The starting design is an antibody Fv directed at an IPT/TIG domain-containing protein from Pseudomonadota. Its poses and all binding outcomes below come from structure prediction, not experiment.

Target: MALSLIMLLGLVSPASAQSEIAAPVVNSVTPTSGPTAGGALVYISGSGFSHAQPTGAVKIGATNATYTIRSDTQITATAPANAAGTYDITVTTPGGTSVTSAADQYTYVAPPMVSSFSPSAGPTTAGRR

Starting design: VH: EVQLVESGGGLIQPGGSLRLSCAASGLTLSSSRMSWVRQAPGKGLEWVSVISTYGNTYYADSVKGRFTISRDNSKNTLYLQMNSLRAEDTAVYYCARNDDGLDSWGQGTLVTVSS VL: DIQMTQSPSSLSASVGDRVTITCQASQDIFFFLNWYQQKPGKAPKLLIYDASKLHTGVPSRFSGSGSGTDFTFTISSLQPEDIATYYCQQDIIDPLTFGQGTRLEIK

Residues are numbered sequentially along each chain. Light-chain F30 rests on target T30, P31 and Y43, and light-chain F32 on target Y43 and R70. Light-chain D91, I92 and D94 form backbone hydrogen bonds to target R70, T76 and T68, respectively, while light-chain I92 and I93 cover target L41 and T76. Heavy-chain Y54 and N56 meet the target loop from S50 to P54. Each trial is compared with the template, the best design so far.

In this binder, light-chain F30->Y is predicted to leave binding about the same. Tyrosine keeps the ring contacts with target T30, P31 and Y43 and adds hydrogen bonds to the backbone of T30 and L41. These may only repay the cost of taking the hydroxyl out of water. The template retains phenylalanine.

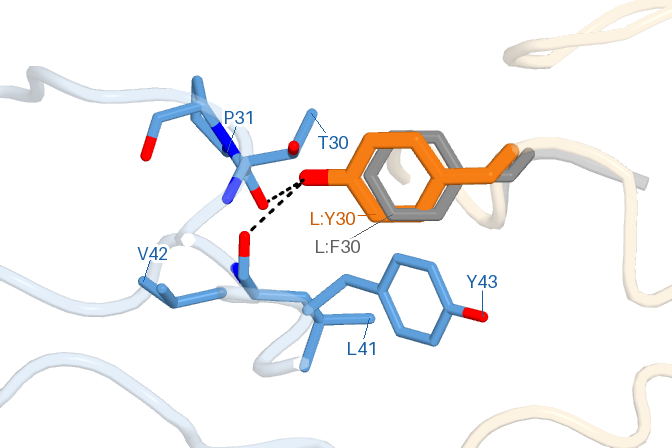
Light-chain F30->Y beside target T30, P31, L41 and Y43, with the old side chain gray, the new one orange and target residues blue. These views use one predicted model apiece and draw its polar contacts as dashes; a bond that most other predictions lack is treated as absent in the text.

Light-chain D91->Q/I92->D/D94->N is likely a major setback. No reliable pose emerges to replace the template's backbone bonds to target R70, T76 and T68. Putting a charge against hydrophobic target L41 is a plausible cause, although the changes are not separated.

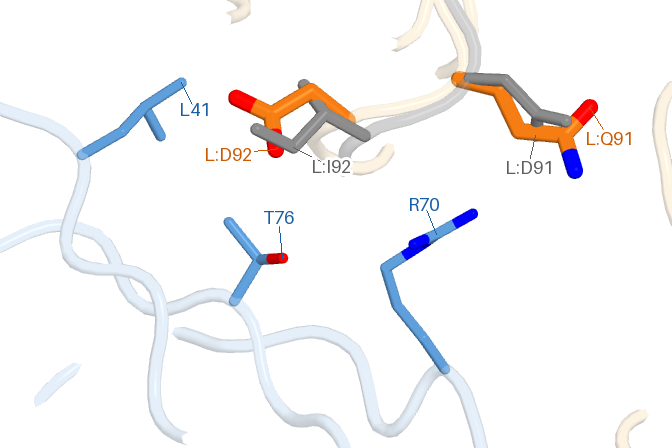
Light-chain I92->D/D91->Q laid onto the template pose, with target L41, R70 and T76.

The light-chain F30->T/F32->E variant loses much of its predicted affinity and cannot be placed with confidence. It removes both rings that lie against target Y43, and any attraction between glutamate and target R70 appears insufficient to compensate.

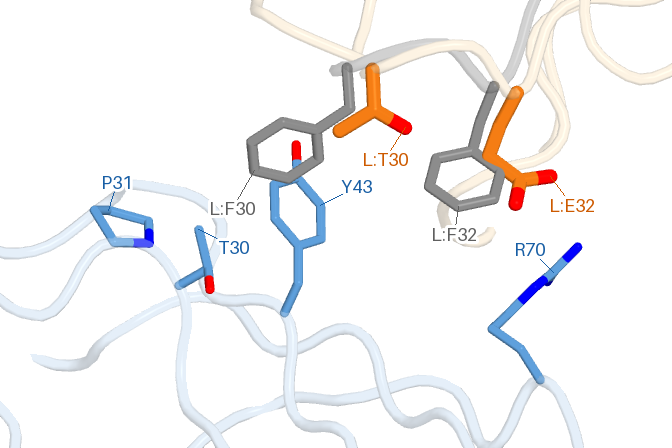
Light-chain F30->T/F32->E with target T30, P31, Y43 and R70.

What heavy-chain Y58->L/light-chain F32->W produces is far weaker modelled binding, with no dependable pose. Heavy-chain Y58 only grazes the target in the template, whereas light-chain F32 sits against target Y43 and R70. Tryptophan may be too large there, but either change could be responsible.

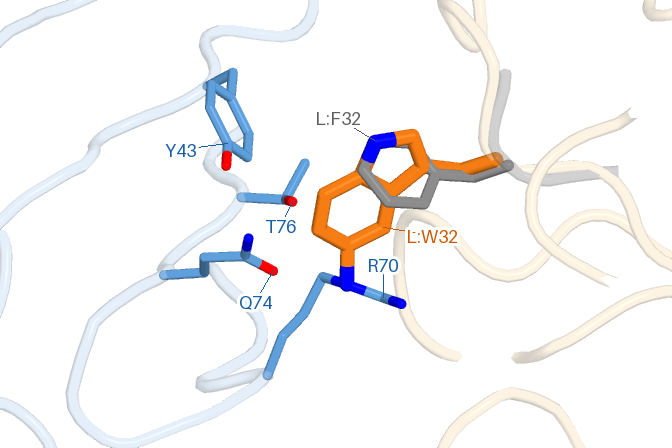
Light-chain F32->W with target Y43, R70, Q74 and T76.

Should light-chain Q27->L/D94->N be adopted, the target is expected to be held more tightly. Leucine settles on target L41, which glutamine only brushed, and asparagine keeps the backbone bond to target T68. The added hydrophobic contact or the removed charge could underlie the gain. Both changes enter the template.

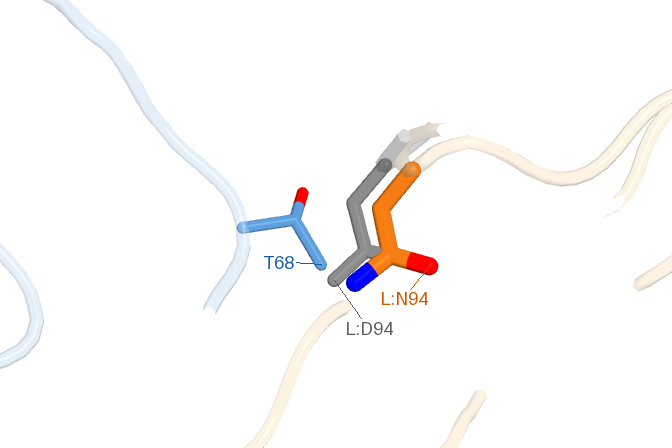
Light-chain D94->N beside target T68.

In this binder, light-chain F30->D/I92->Y sharply reduces predicted binding. The original side chains both lie on target L41, and the variant has no trustworthy pose. Aspartate probably suits this nonpolar patch poorly, while tyrosine may crowd the space beside target T76.

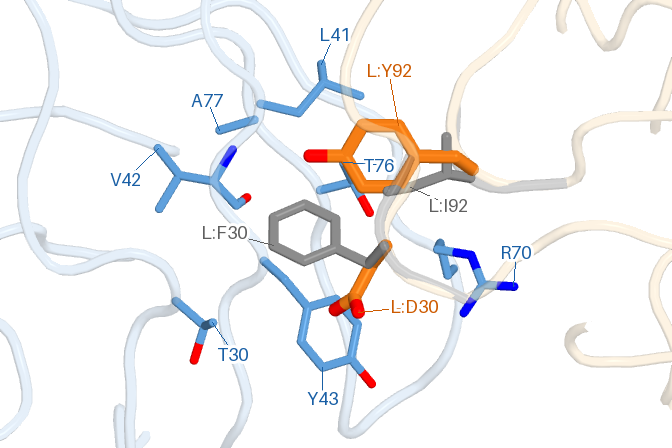
Light-chain I92->Y/F30->D laid onto the template pose, with target T30, L41, Y43 and T76.

Heavy-chain Y58->N/light-chain D91->N/I92->D is likely a large step backward. The pose becomes uncertain, and with it the backbone bonds to target R70 and T76. Aspartate again replaces the isoleucine on target L41, and the light chain again loses a negative charge near target R70, so these explanations remain entangled.

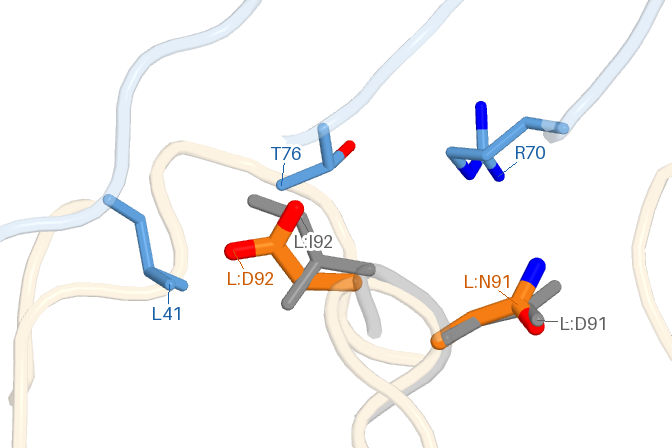
Light-chain I92->D/D91->N laid onto the template pose, with target L41, R70 and T76.

The light-chain I93->V variant suffers a large loss of computed affinity and yields no convincing pose. Isoleucine lies against target L41 and T76, and valine is just one carbon smaller. That extra reach may matter, although the contacts alone do not account for so large an effect.

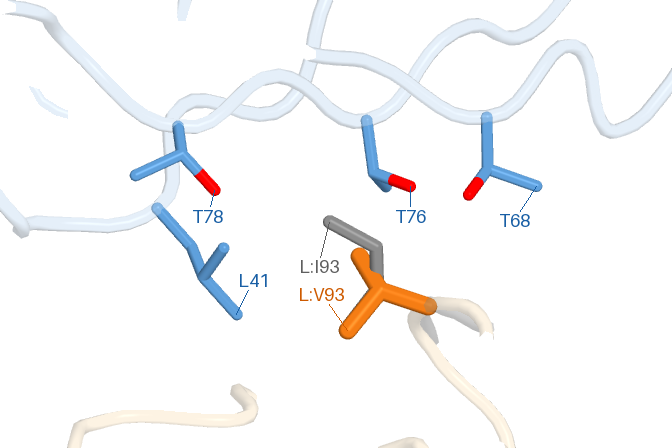
Light-chain I93->V with target L41, T68, T76 and T78.

What light-chain L27->Q/S52->N produces is much weaker predicted binding. Glutamine again only skims target L41, and neither side chain at light-chain position 52 makes lasting contact. Farther away, heavy-chain Y54 leaves target S50 and heavy-chain R33 moves away from target R70. The result is consistent with a useful role for leucine but does not isolate it.

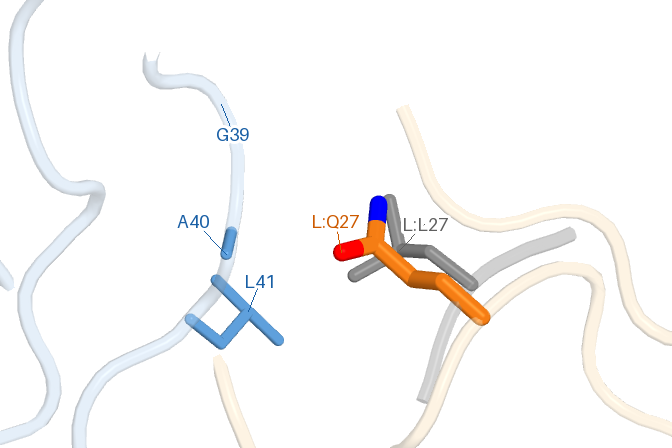
Light-chain L27->Q beside target G39, A40 and L41.

Should heavy-chain Y54->L be adopted, the target is predicted to be held more weakly. Leucine touches target S50 and H51, whereas tyrosine in this template touches only S50, so the contacts do not explain the decline. A flat aromatic face may suit this loop better.

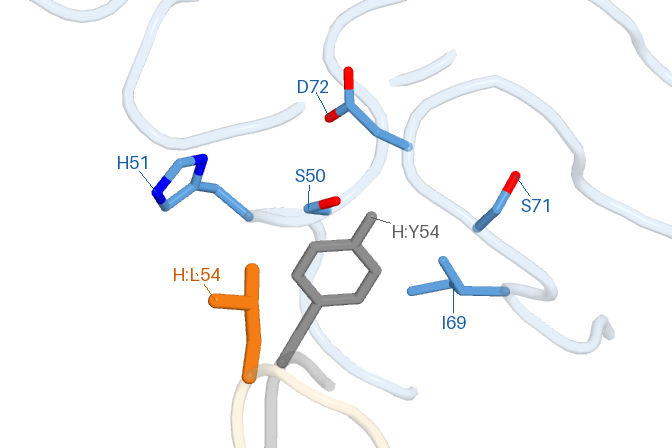
Heavy-chain Y54->L with target S50, H51 and I69.

In this binder, heavy-chain Y54->W/light-chain I92->V boosts modelled binding. Tryptophan spreads beyond target S50 to H51 and I69, while valine preserves the contacts with target L41 and T76, including the backbone bond. The broader ring is a plausible source of the gain, though it is not tested alone. Both changes are carried forward.

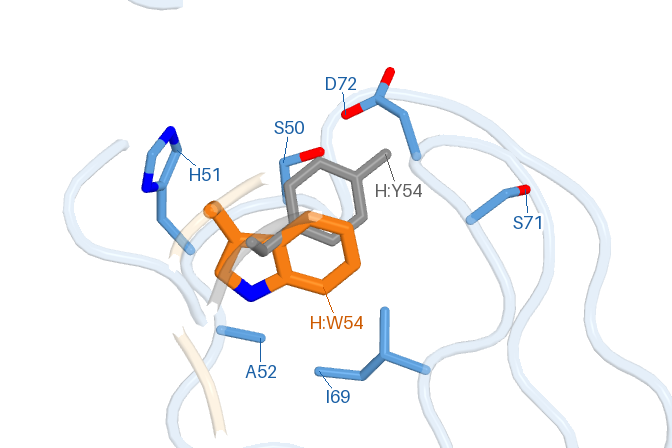
Heavy-chain Y54->W with target S50, H51, A52 and I69.

Light-chain L27->Y is likely a severe setback. Tyrosine still rests on target L41, and contacts appear between heavy-chain R33 and target R70 and between light-chain F31 and target Y43. However, heavy-chain N56 loses its hydrogen bond to target A52, and light-chain N94 its bond to target T68. The bulkier ring may disturb the fit across the interface.

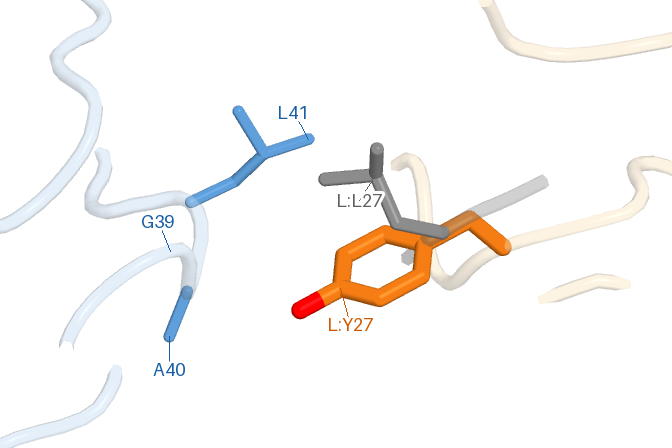
Light-chain L27->Y beside target G39, A40 and L41.

The heavy-chain R33->K variant gains predicted affinity. Arginine holds its positive charge close to that of target R70, whereas lysine forms a hydrogen bond to the R70 backbone. Lysine is also positive, so the benefit probably comes from placing the charge better. It joins the template.

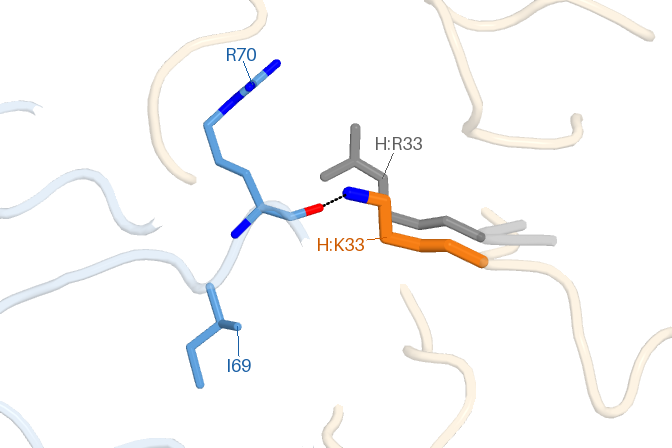
Heavy-chain R33->K with target I69 and R70.

What heavy-chain W54->Y/light-chain L27->Q/N94->E produces is far weaker computed binding in a shifted pose. Tyrosine lies along target S50 to Q53, reaches target P94 and bonds to the H51 backbone. Glutamate bonds to target T68, but glutamine has little hold on target L41. Heavy-chain K33 and N56 lose their bonds to the target backbone, and light-chain I93 leaves target T76, losses that seem to outweigh the new contacts.

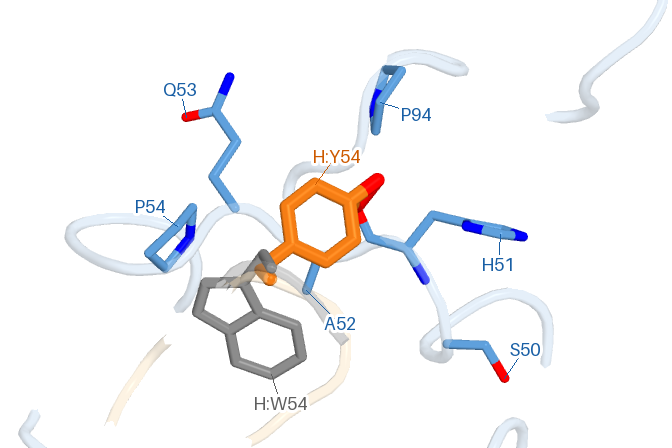
Heavy-chain W54->Y, with the template laid onto the new pose, beside target S50 to P54 and P94.

Should light-chain F30->W/V92->Y/N94->I be adopted, the target is expected to be held much more weakly. No credible pose remains. Larger rings replace side chains already in contact with target L41 and may overfill that region, while isoleucine removes a polar group beside target T68.

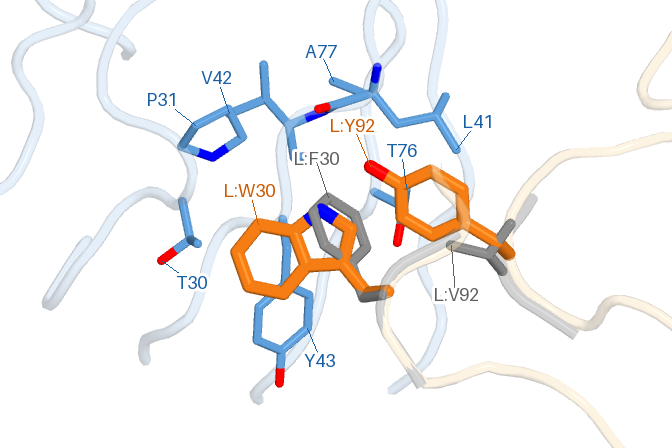
Light-chain F30->W/V92->Y laid onto the template pose, with target P31, L41, Y43 and T76.

In this binder, light-chain F30->A/F32->K greatly reduces predicted binding and leaves the pose unresolved. Alanine gives up the ring covering target P31, L41, V42 and Y43. Lysine removes the other ring on Y43 and may be repelled by target R70.

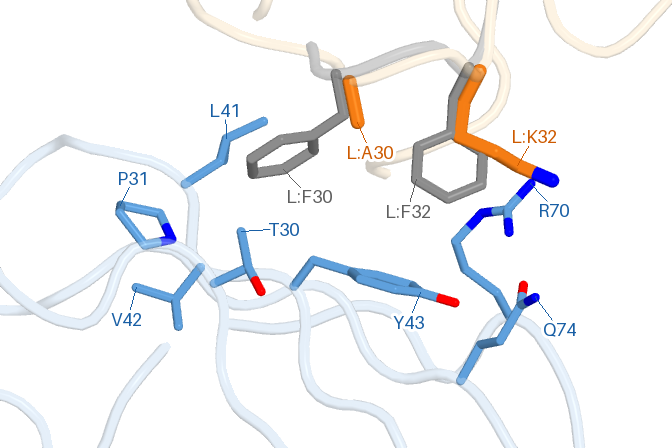
Light-chain F30->A/F32->K laid onto the template pose, with target P31, L41, Y43 and R70.

Heavy-chain S52->M/Y58->Q/light-chain D28->F is likely an improvement. Methionine just reaches target I69 and R70, where serine has no steady contact. Glutamine touches target P54 more lightly than tyrosine does, and phenylalanine, like aspartate, only grazes target L41. Light-chain I93 also leaves target T76, so the contacts offer no clear explanation. All three changes are retained.

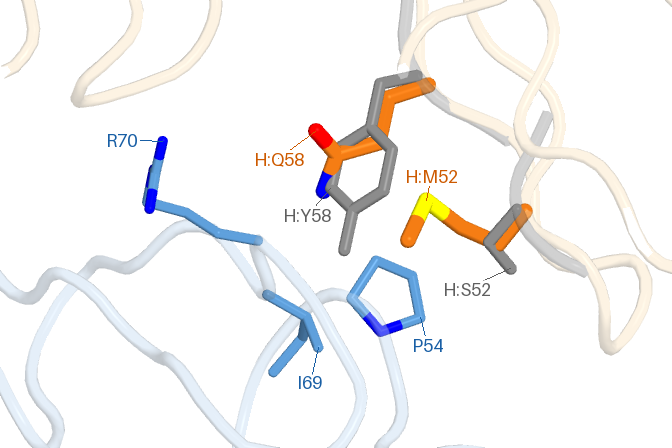
Heavy-chain Y58->Q/S52->M, with the template laid onto the new pose, beside target P54, I69 and R70.

This variant is the best design overall, with a confidently modelled interface and far stronger predicted binding than the start. It carries heavy-chain R33->K/S52->M/Y54->W/Y58->Q and light-chain Q27->L/D28->F/I92->V/D94->N.

Final design: VH: EVQLVESGGGLIQPGGSLRLSCAASGLTLSSSKMSWVRQAPGKGLEWVSVIMTWGNTQYADSVKGRFTISRDNSKNTLYLQMNSLRAEDTAVYYCARNDDGLDSWGQGTLVTVSS VL: DIQMTQSPSSLSASVGDRVTITCQASLFIFFFLNWYQQKPGKAPKLLIYDASKLHTGVPSRFSGSGSGTDFTFTISSLQPEDIATYYCQQDVINPLTFGQGTRLEIK

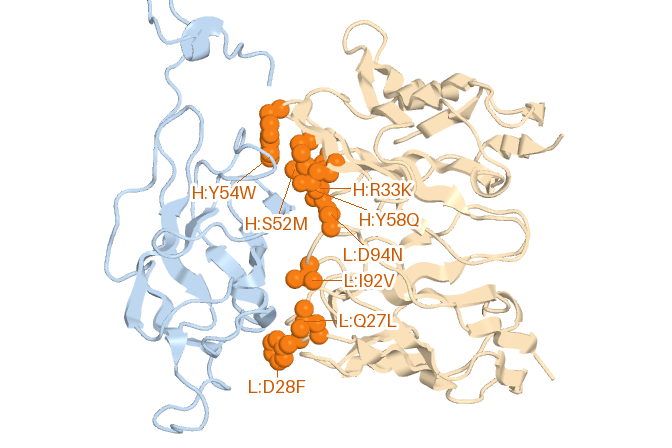
The final complex, with the target pale blue, the binder pale orange and side chains that differ from the start as orange spheres.

The predictions favor closely sized nonpolar side chains around target L41 and Y43. In the light chain, these are leucine at 27, phenylalanine or tyrosine at 30, phenylalanine at 32, and valine or isoleucine at 92. Isoleucine is also preferred at light-chain 93, where it finally rests on target T68. Light-chain positions 91, 92 and 94 supply backbone bonds to target R70, T76 and T68. In the heavy chain, the favored arrangement has K33 bonded to the target R70 backbone, N56 bonded to the target A52 backbone, and an aromatic ring at 54, with tryptophan spanning target S50, H51 and I69.

The predictions argue most directly against tyrosine at light-chain 27, valine at light-chain 93, leucine at heavy-chain 54 and arginine at heavy-chain 33. Charged or bulkier residues at light-chain 30, 32 and 92 also look risky, although, apart from the neutral F30->Y, these are tested only in combination. Added contacts do not reliably improve predicted binding, particularly when existing hydrogen bonds are lost.